Fitting a helical minibinder to a nuclear transport factor 2 family protein

A binder that covers aromatic and aliphatic side chains must match their shape, while finding partners for any polar groups it shields from water. The site considered here, on a nuclear transport factor 2 family protein from Burkholderia stagnalis, poses both problems, since its hydrophobic residues are mixed with hydroxyl groups, charges and loop backbone. All structures and outcomes below come from a predictive model, and no binding has been measured.

The target sequence is: MVLSSDALYTRQIRAYLRELERGDVAAICALFAPDARIHSPFLGWMHPEAFFAKVDAASGQSRITPIDICASTTGARRATAYFVYDWGLKDGTAVTFECVDVFEFDEHGRIVKMIILYDTHPLRSTVGDKYA

The starting design, a 94-residue minibinder, is: SNEEELKRLEKEEKNLVAILAFLLEMAANQFGDEESARKLLELIENDDPKAEKLHEEIVKKYEAQDPELMKKLRHSFNKLKEVRKRKREVEAAQ

Computed backbone of the complex, before any changes:
């Protein structure tokens, strides 16, 4: 049976979240195309191997709680993951944030681009929209 | 041995620099002060003594807004200073 493109992309994202929680850098990077790029808002564009080596250097124990995986409605090879990241760091600190990752895929289901979106600003929920 | 201790300290240093990069990313996102966060990370990565003053300025400026994030930043920064001091001591003993 041949999976639909959306089913393939959502399967790849589930694998990504599972391996990210496990901290298995090689397994994570295997999901990416050779020339793939990751965009972090602060760190900019990085190769997957460099990005996840830095994540691994910082990480202790983590938990990923998936909220939803959404397919594109435009026909683009794109899908998103929305999840909670409970991130334990190697120095004993811990942080928690909600994350949305936007994934673009090649025709073989490998990730060619991942854009990381997140908001760690707790005051926005208490002070409202700055344009209100 | 000194060689084994130096390898351990170098790994711990690398881990702490990575932690600080991500904590500064969170601070930049949360407070909108990307320029200060990027400058501090650059100084940290280069082991520049000016990192101390800028770190203190950032913590002082934002501590009232998010004391927990600033506590984490201070903790990790202080551990990096300890690791770097210990590295210098081990290197001097070789």
């Amino acid at each position: 049976m041949v999976l639909s493109s959306d089913a393939l992309y959502t399967r790849q994202i589930r694998a990504y979240l599972r391996e990210l929680e496990r901290g298995d850098v090689a397994a994570i990077c295997a999901l990416f195309a050779p020339d793939a790029r990751i965009h972090s808002p602060f760190l900019g564009w990085m190769h997957p191997e460099a990005f996840f080596a830095k994540v691994d250097a910082a990480s202790g124990q983590s938990r990923i709680t998936p909220i939803d995986i959404c397919a594109s409605t435009t026909g683009a090879r794109r899908a998103t993951a929305y999840f909670v990241y409970d991130w334990g760091l190697k120095d004993g600190t811990a942080v928690t944030f909600e994350c949305v990752d936007v994934f673009e895929f090649d025709e073989h289901g490998r990730i060619v681009k991942m854009i990381i979106l997140y908001d760690t600003h707790p005051l926005r929920s208490t002070v409202g929209d700055k344009y209100a | 041995s000194n060689e084994e201790e130096l390898k351990r300290l170098e790994k711990e240093e690398k881990n702490l620099v990575a932690i600080l990069a991500f904590l500064l990313e969170m601070a930049a996102n949360q407070f909108g002060d990307e320029e200060s966060a990027r400058k501090l990370l650059e100084l940290i990565e280069n082991d520049d003594p000016k990192a101390e003053k800028l770190h203190e300025e950032i913590v002082k400026k934002y501590e009232a807004q998010d004391p927990e994030l600033m506590k984490k930043l201070r903790h990790s920064f202080n551990k990096l200073k300890e690791v770097r001091k210990r590295k210098r001591e081990v290197e001097a003993a070789q």

The binder's first helix crosses the site. Its Phe22 sits among target Leu43, Lys54, Val55, Ala58 and Trp87, and its Glu25 hydrogen-bonds to target Ser40 and Tyr118. The second helix helps surround Phe42 on a target loop, and the fourth lies along target residues 91 to 95. Each mutant is made from, and compared with, the current lead, which at first is the starting design. Substitutions always refer to the binder.

The first mutant, Ala21Pro/Glu34Phe, is far inferior by the score. Phe34 adds target Pro41 to the existing contact with Phe42, but binder His75 and Ser76 lose their hydrogen bonds to target Asp91. Proline cannot donate a backbone hydrogen bond, so at position 21 it probably distorts the first helix.

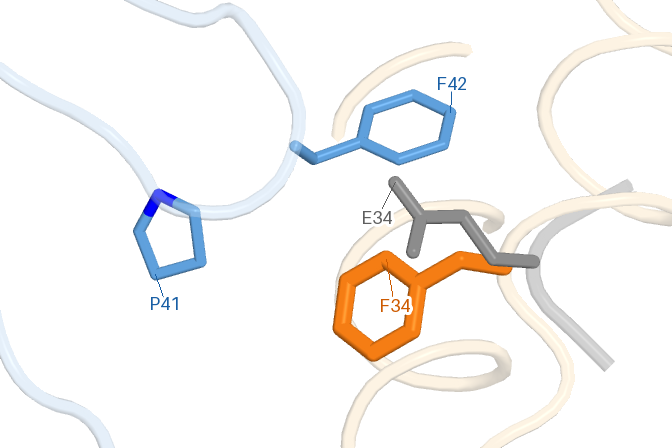
Glu34Phe beside target Pro41 and Phe42, with the old side chain gray, the new one orange and target residues blue. Each close-up shows one of several predicted models, with close polar atoms joined by dashes; only those that persist from model to model count as bonds in the text.

Phe22Glu/Leu23Ser/Glu25Ala is predicted to bind much worse, and the model cannot place it reliably. It puts a charge in the hydrophobic pocket, removes the carboxylate that bonds to target Ser40 and Tyr118, and makes position 23 polar beside target Leu89 and Val95. Any of these could contribute.

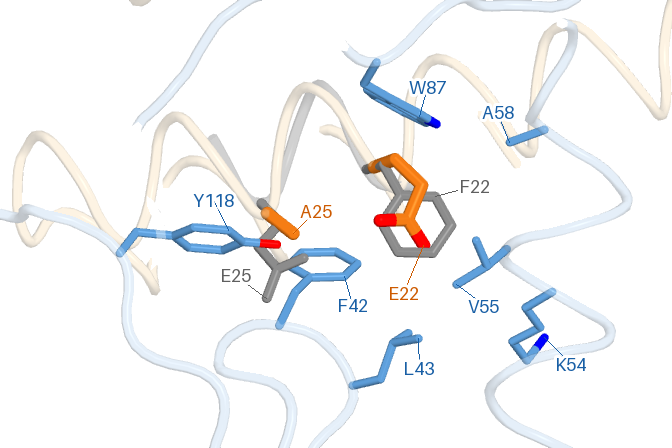
Phe22Glu and Glu25Ala with target Phe42, Leu43, Val55, Trp87 and Tyr118.

Gln30Phe/Glu34Pro/Ser76Leu is also far inferior by the score. Gln30 rests against target Pro122, whereas Phe30 only grazes that region. Pro34 gives up most of the contact with target Phe42, and Leu76 cannot hydrogen-bond to target Asp91. A new bond from binder Asn29 to the backbone of target Asp119 does not appear to compensate.

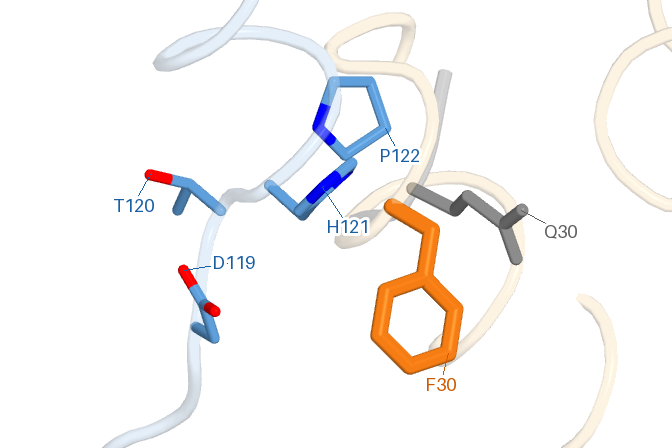
Gln30Phe beside target Asp119, Thr120, His121 and Pro122.

With Ala21Phe/Phe22Glu/Asn29Phe, predicted binding is much worse and no dependable complex emerges. The new rings at 21, near target Phe42, and 29, near target Tyr118, do not make up for the one removed. Both mutants carrying Glu22 lose their placement, consistent with the cost of burying a charge, although neither tests it alone.

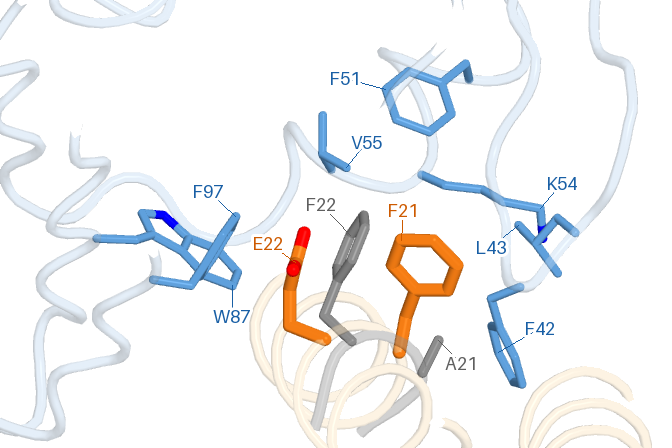
Ala21Phe and Phe22Glu with target Leu43, Phe51, Val55 and Trp87.

Ala18Val/Asn29His/Gln30Asp is far inferior by the score, again with an uncertain binding mode. Ala18 fits against target Ala57 and Ala58, where a branched valine may be too bulky. The other substitutions alter the contacts with target Tyr118 and Pro122, so the cause is unresolved.

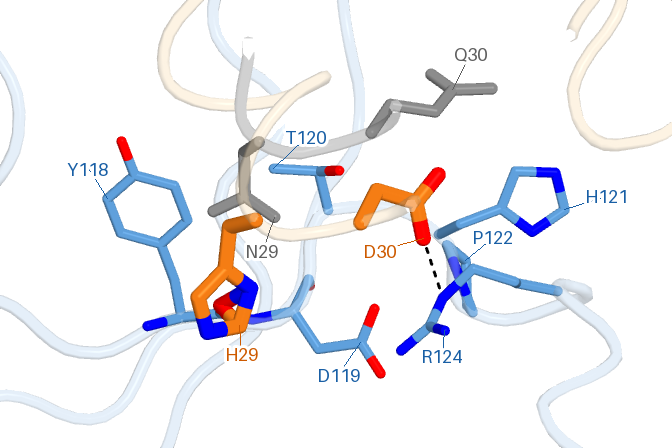
Asn29His and Gln30Asp near target Tyr118, Asp119, Thr120 and Pro122.

For Leu16Glu/Ala18Asp/Asp66Arg, the prediction is much worse binding. Asp18 forms a salt bridge with target Lys54, but leaves the two target alanines, and the binder shifts. Glu16 loses a faint contact with target Asp91, while Arg66, in a loop, only brushes target Pro122 and Leu123. A new ion pair may be poor compensation for a disturbed fit.

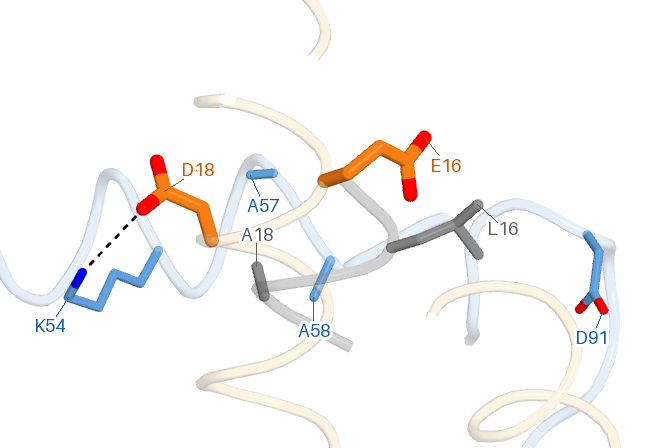
Ala18Asp and Leu16Glu with target Lys54, Ala57, Ala58 and Asp91.

Phe22Met/Lys72Arg proves far inferior by the score. Methionine keeps the contacts with target Lys54, Val55 and Trp87 but misses Leu43 and Ala58, suggesting that a flexible chain fills the pocket less well than a ring. Arg72 also trades contacts with target Ala94 and Val95 for hydrogen bonds to Asp91 and Thr93, and may share responsibility.

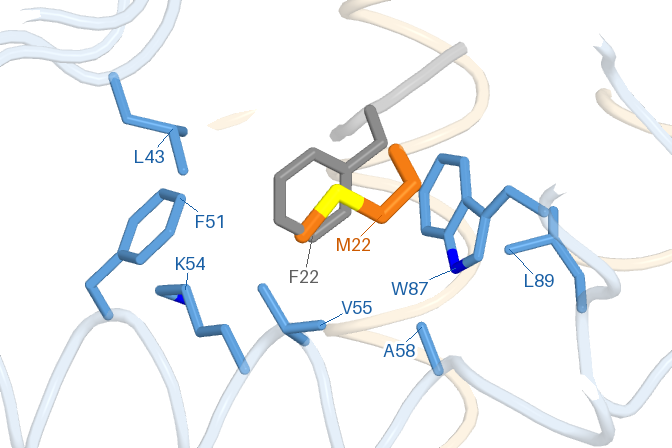
Phe22Met among target Leu43, Lys54, Val55, Ala58 and Trp87.

Leu16Phe/Glu34Tyr/Leu41Phe is about level with the current lead by the score, and is not carried forward. Tyr34 touches target Pro41 and Phe42, Phe41 keeps the leucine's contact with Phe42, and Phe16 makes no lasting contact. The second helix seems to tolerate extra rings without profiting from them. This also strengthens the suspicion that proline harmed the first mutant.

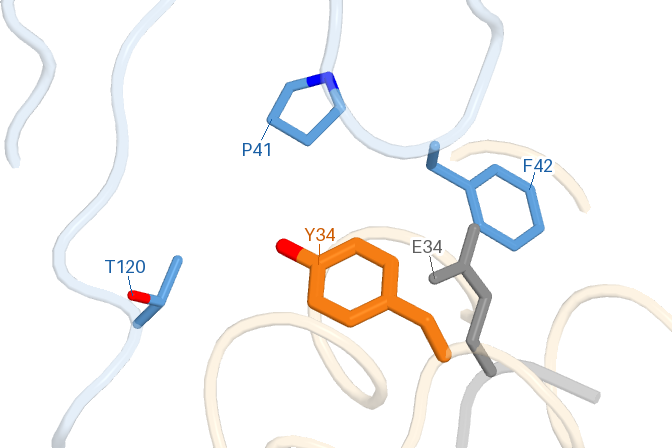
Glu34Tyr with target Pro41, Phe42 and Thr120.

Ile19Thr/Met26Phe/Ser76Ala is predicted to bind better and becomes the current lead. Met26 touches target Trp87 and Val95, and Phe26 extends this to Phe97 and Thr120, plausibly because a broad ring suits the hydrophobic face of these strands. Thr19 gives up some of isoleucine's reach but hydrogen-bonds to the backbone of target Ala58. Ala76 loses the bond to target Asp91, and binder Lys72 and His75 lose backbone hydrogen bonds too, so these fourth-helix bonds appear dispensable. No single substitution can be credited.

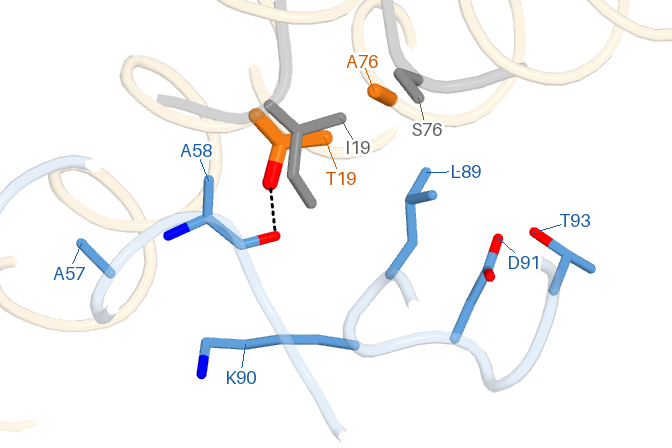
Ile19Thr and Ser76Ala with target Ala58, Leu89, Lys90 and Asp91.

Asn29Val/Glu82Lys is superior by the score and takes over as the current lead. Where asparagine touches only target Tyr118, valine also reaches Pro41, placing a compact nonpolar group against two rings. Binder Glu25 gains a hydrogen bond to the backbone of target Leu43. Position 82 has no steady contact before or after, which makes Val29 the likelier contributor, though an indirect effect of Lys82 remains possible.

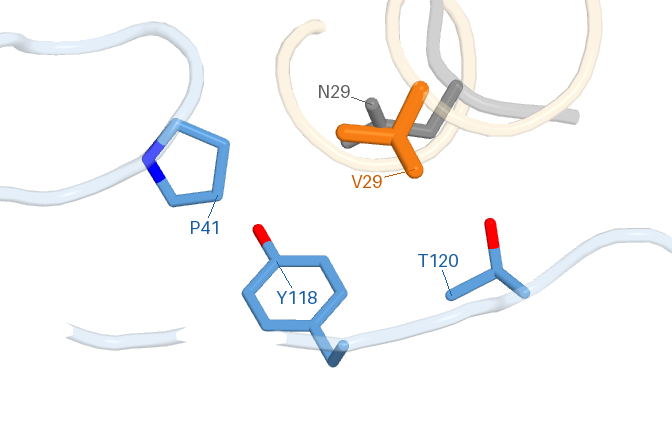
Asn29Val with target Pro41, Tyr118 and Thr120.

Ala18Gly/Glu25Arg is predicted to bind much worse and cannot be docked with confidence. In the current lead, Glu25 hydrogen-bonds to target Ser40 and Tyr118 and to the backbone of Phe42 and Leu43. Arginine is longer and donates hydrogen bonds where glutamate accepts them. Glycine, meanwhile, removes the methyl group facing the target alanines and tends to weaken helices.

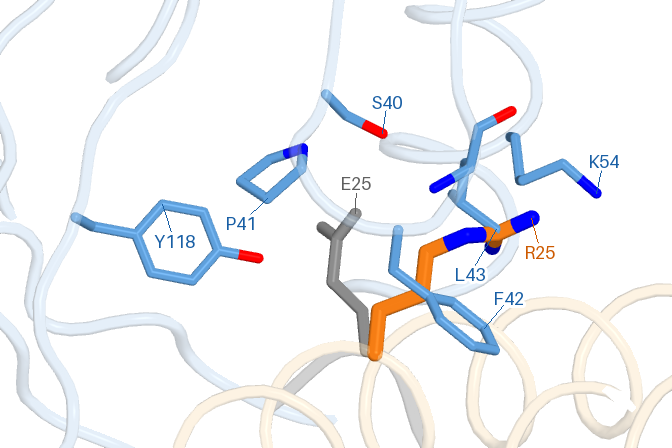
Glu25Arg, laid onto the current lead's pose, with target Ser40, Phe42, Leu43 and Tyr118.

By the score, Ala21Leu/Phe26Gln/Arg38Lys is far inferior. Gln26 retains target Val95 and Phe97 but loses Trp87 and Tyr118, and Lys38 lacks arginine's bond to the backbone of target Phe42. Leu21 now presses on target Leu43 and Lys54, while binder Phe22 loses Leu43 and binder Thr19 loses target Ala58. The added bulk may displace its neighbors.

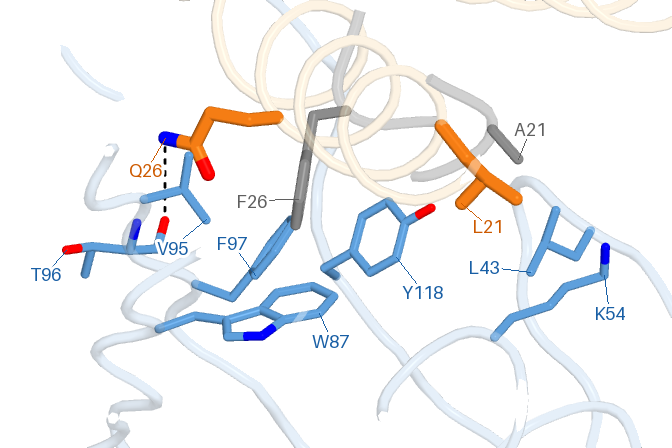
Phe26Gln and Ala21Leu with target Leu43, Lys54, Trp87, Val95 and Phe97.

Ala27Ile/Leu54Ala is predicted to bind better, and both substitutions pass into the current lead. Neither position, in the first and third helices respectively, steadily touches the target before or after. Binder Gln30 gains a hydrogen bond to target Thr120, perhaps through repacking within the binder, but direct contacts do not explain the result.

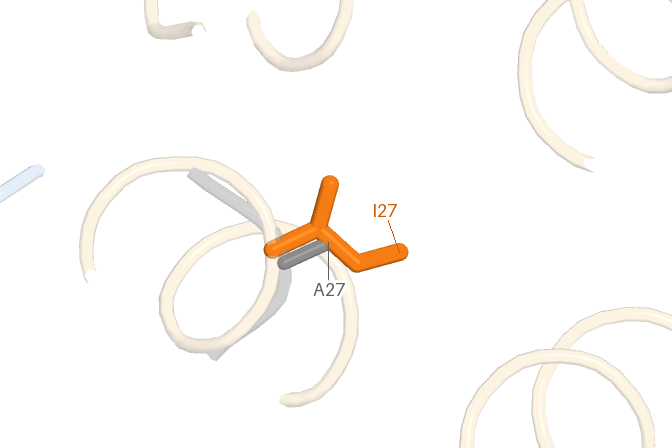
Ala27Ile, with no target residue close enough to be drawn.

Glu25Ile/Gln30Met is far inferior by the score, and its position on the target is uncertain. Neither new side chain can reproduce the hydrogen bonds of its predecessor, those of Glu25 to the target loop and Tyr118 or that of Gln30 to target Thr120.

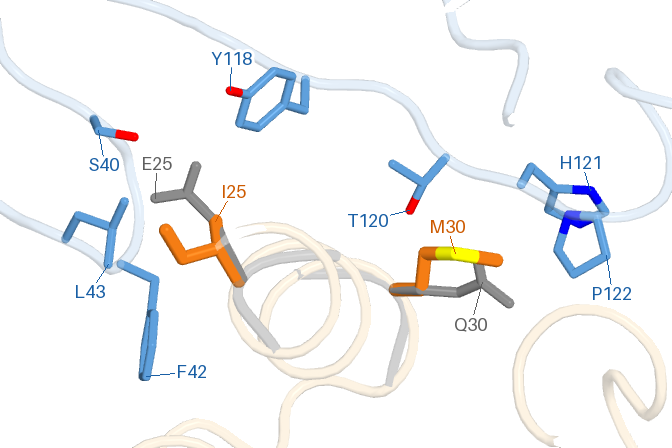
Glu25Ile and Gln30Met, laid onto the current lead's pose, with target Ser40, Phe42, Tyr118, Thr120 and Pro122.

Glu25Ile/Leu41Phe is likewise predicted to bind much worse. Ile25 still lies against target Phe42, Leu43 and Tyr118, but all of glutamate's hydrogen bonds are gone, and binder Thr19 loses target Ala58. Phe41 keeps its contact with target Phe42 and was tolerated in an earlier mutant, so Ile25 is the likely cause. Nonpolar contact alone seems insufficient here.

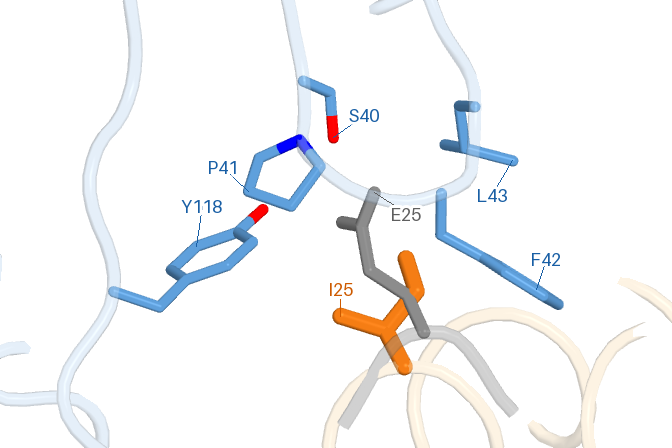
Glu25Ile with target Ser40, Phe42, Leu43 and Tyr118.

The mutant Ala21Glu/Glu25Asp/Ala37Asn is far inferior by the score. Aspartate keeps the charge and the bonds to target Tyr118 and the Phe42 backbone, but, being one carbon shorter, misses Ser40 and Leu43. Glu21 forms a salt bridge with target Lys54, and Asn37 stays against target Phe42, while binder Phe26 loses target Trp87 and Tyr118. Reach probably matters at position 25 as well as charge.

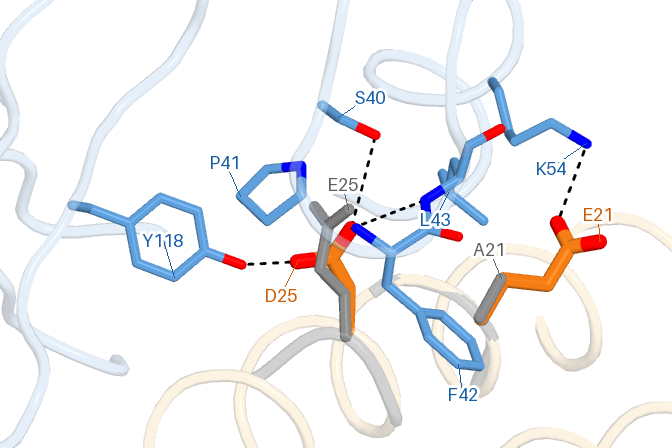
Glu25Asp and Ala21Glu with target Ser40, Phe42, Leu43, Lys54 and Tyr118.

Much worse binding is predicted for Leu23Pro/Arg38Pro, which yields no reliable complex. It replaces a leucine that now touches target Trp87 and the arginine that bonds to the backbone of target Phe42. It also puts proline into both main contact helices, probably disrupting them.

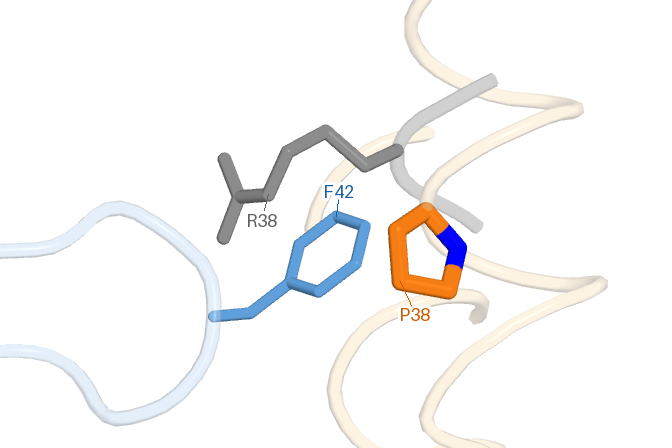
Arg38Pro beside target Phe42.

Thr19Asn/Gln65Arg is far inferior by the score. Threonine bonds to the backbone of target Ala58 and nestles against Ala58 and Leu89, whereas asparagine only skims them, and binder Leu23 loses target Trp87. Position 65 has no steady contact in either form, so the loss probably reflects threonine's particular combination of hydroxyl and methyl groups.

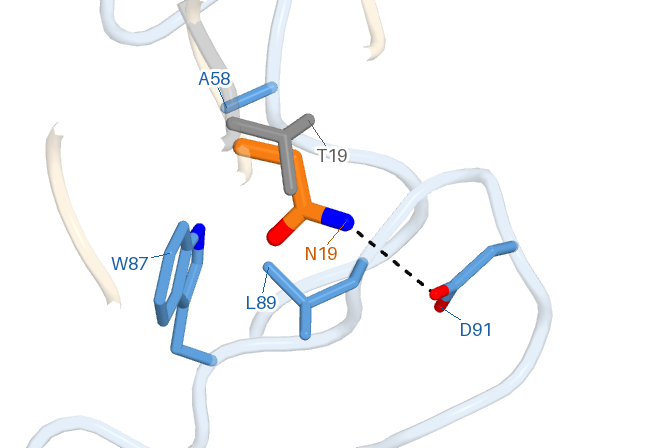
Thr19Asn with target Ala58, Trp87, Leu89 and Asp91.

The best design overall therefore carries Ile19Thr/Met26Phe/Ala27Ile/Asn29Val/Leu54Ala/Ser76Ala/Glu82Lys. It is predicted to bind far better than the starting design, and its interface is modelled with confidence.

Its sequence is: SNEEELKRLEKEEKNLVATLAFLLEFIAVQFGDEESARKLLELIENDDPKAEKAHEEIVKKYEAQDPELMKKLRHAFNKLKKVRKRKREVEAAQ

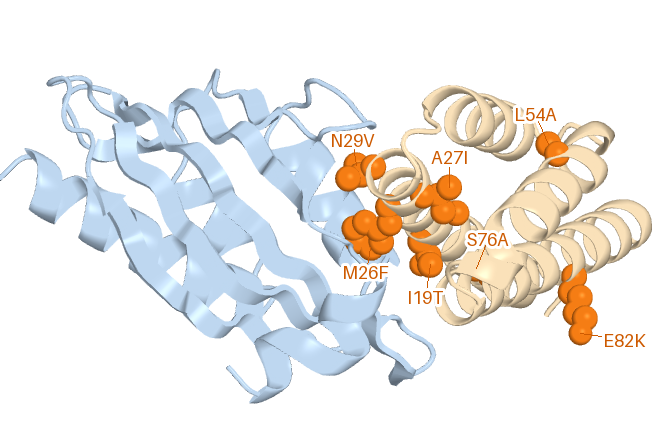
The final complex, with the target pale blue, the binder pale orange and side chains that differ from the start as orange spheres.

For this target, the predictions favor an unbroken first helix carrying two aromatic rings and one well-placed carboxylate. Binder Phe22 fills the pocket formed by target Leu43, Phe51, Val55 and Trp87, and binder Phe26 covers target Trp87, Val95, Phe97 and Tyr118. Position 25 calls for glutamate, which reaches target Ser40, Tyr118 and the loop backbone together. Around this core, the favored binder residues are alanine at 18 and 21, threonine at 19, leucine at 23, valine at 29 and glutamine at 30, with Arg38 and its second-helix neighbors enclosing target Phe42.

The predictions disfavor proline in the contact helices, charged or polar replacements for the two rings, and shortening, neutralizing or reversing the charge of Glu25. Salt bridges to target Lys54 appear only in inferior mutants, and the fourth helix's hydrogen bonds seem optional. Because every mutant combines substitutions, these preferences are inferences, best supported at positions 22 and 25, where different replacements repeatedly accompany much worse predicted binding.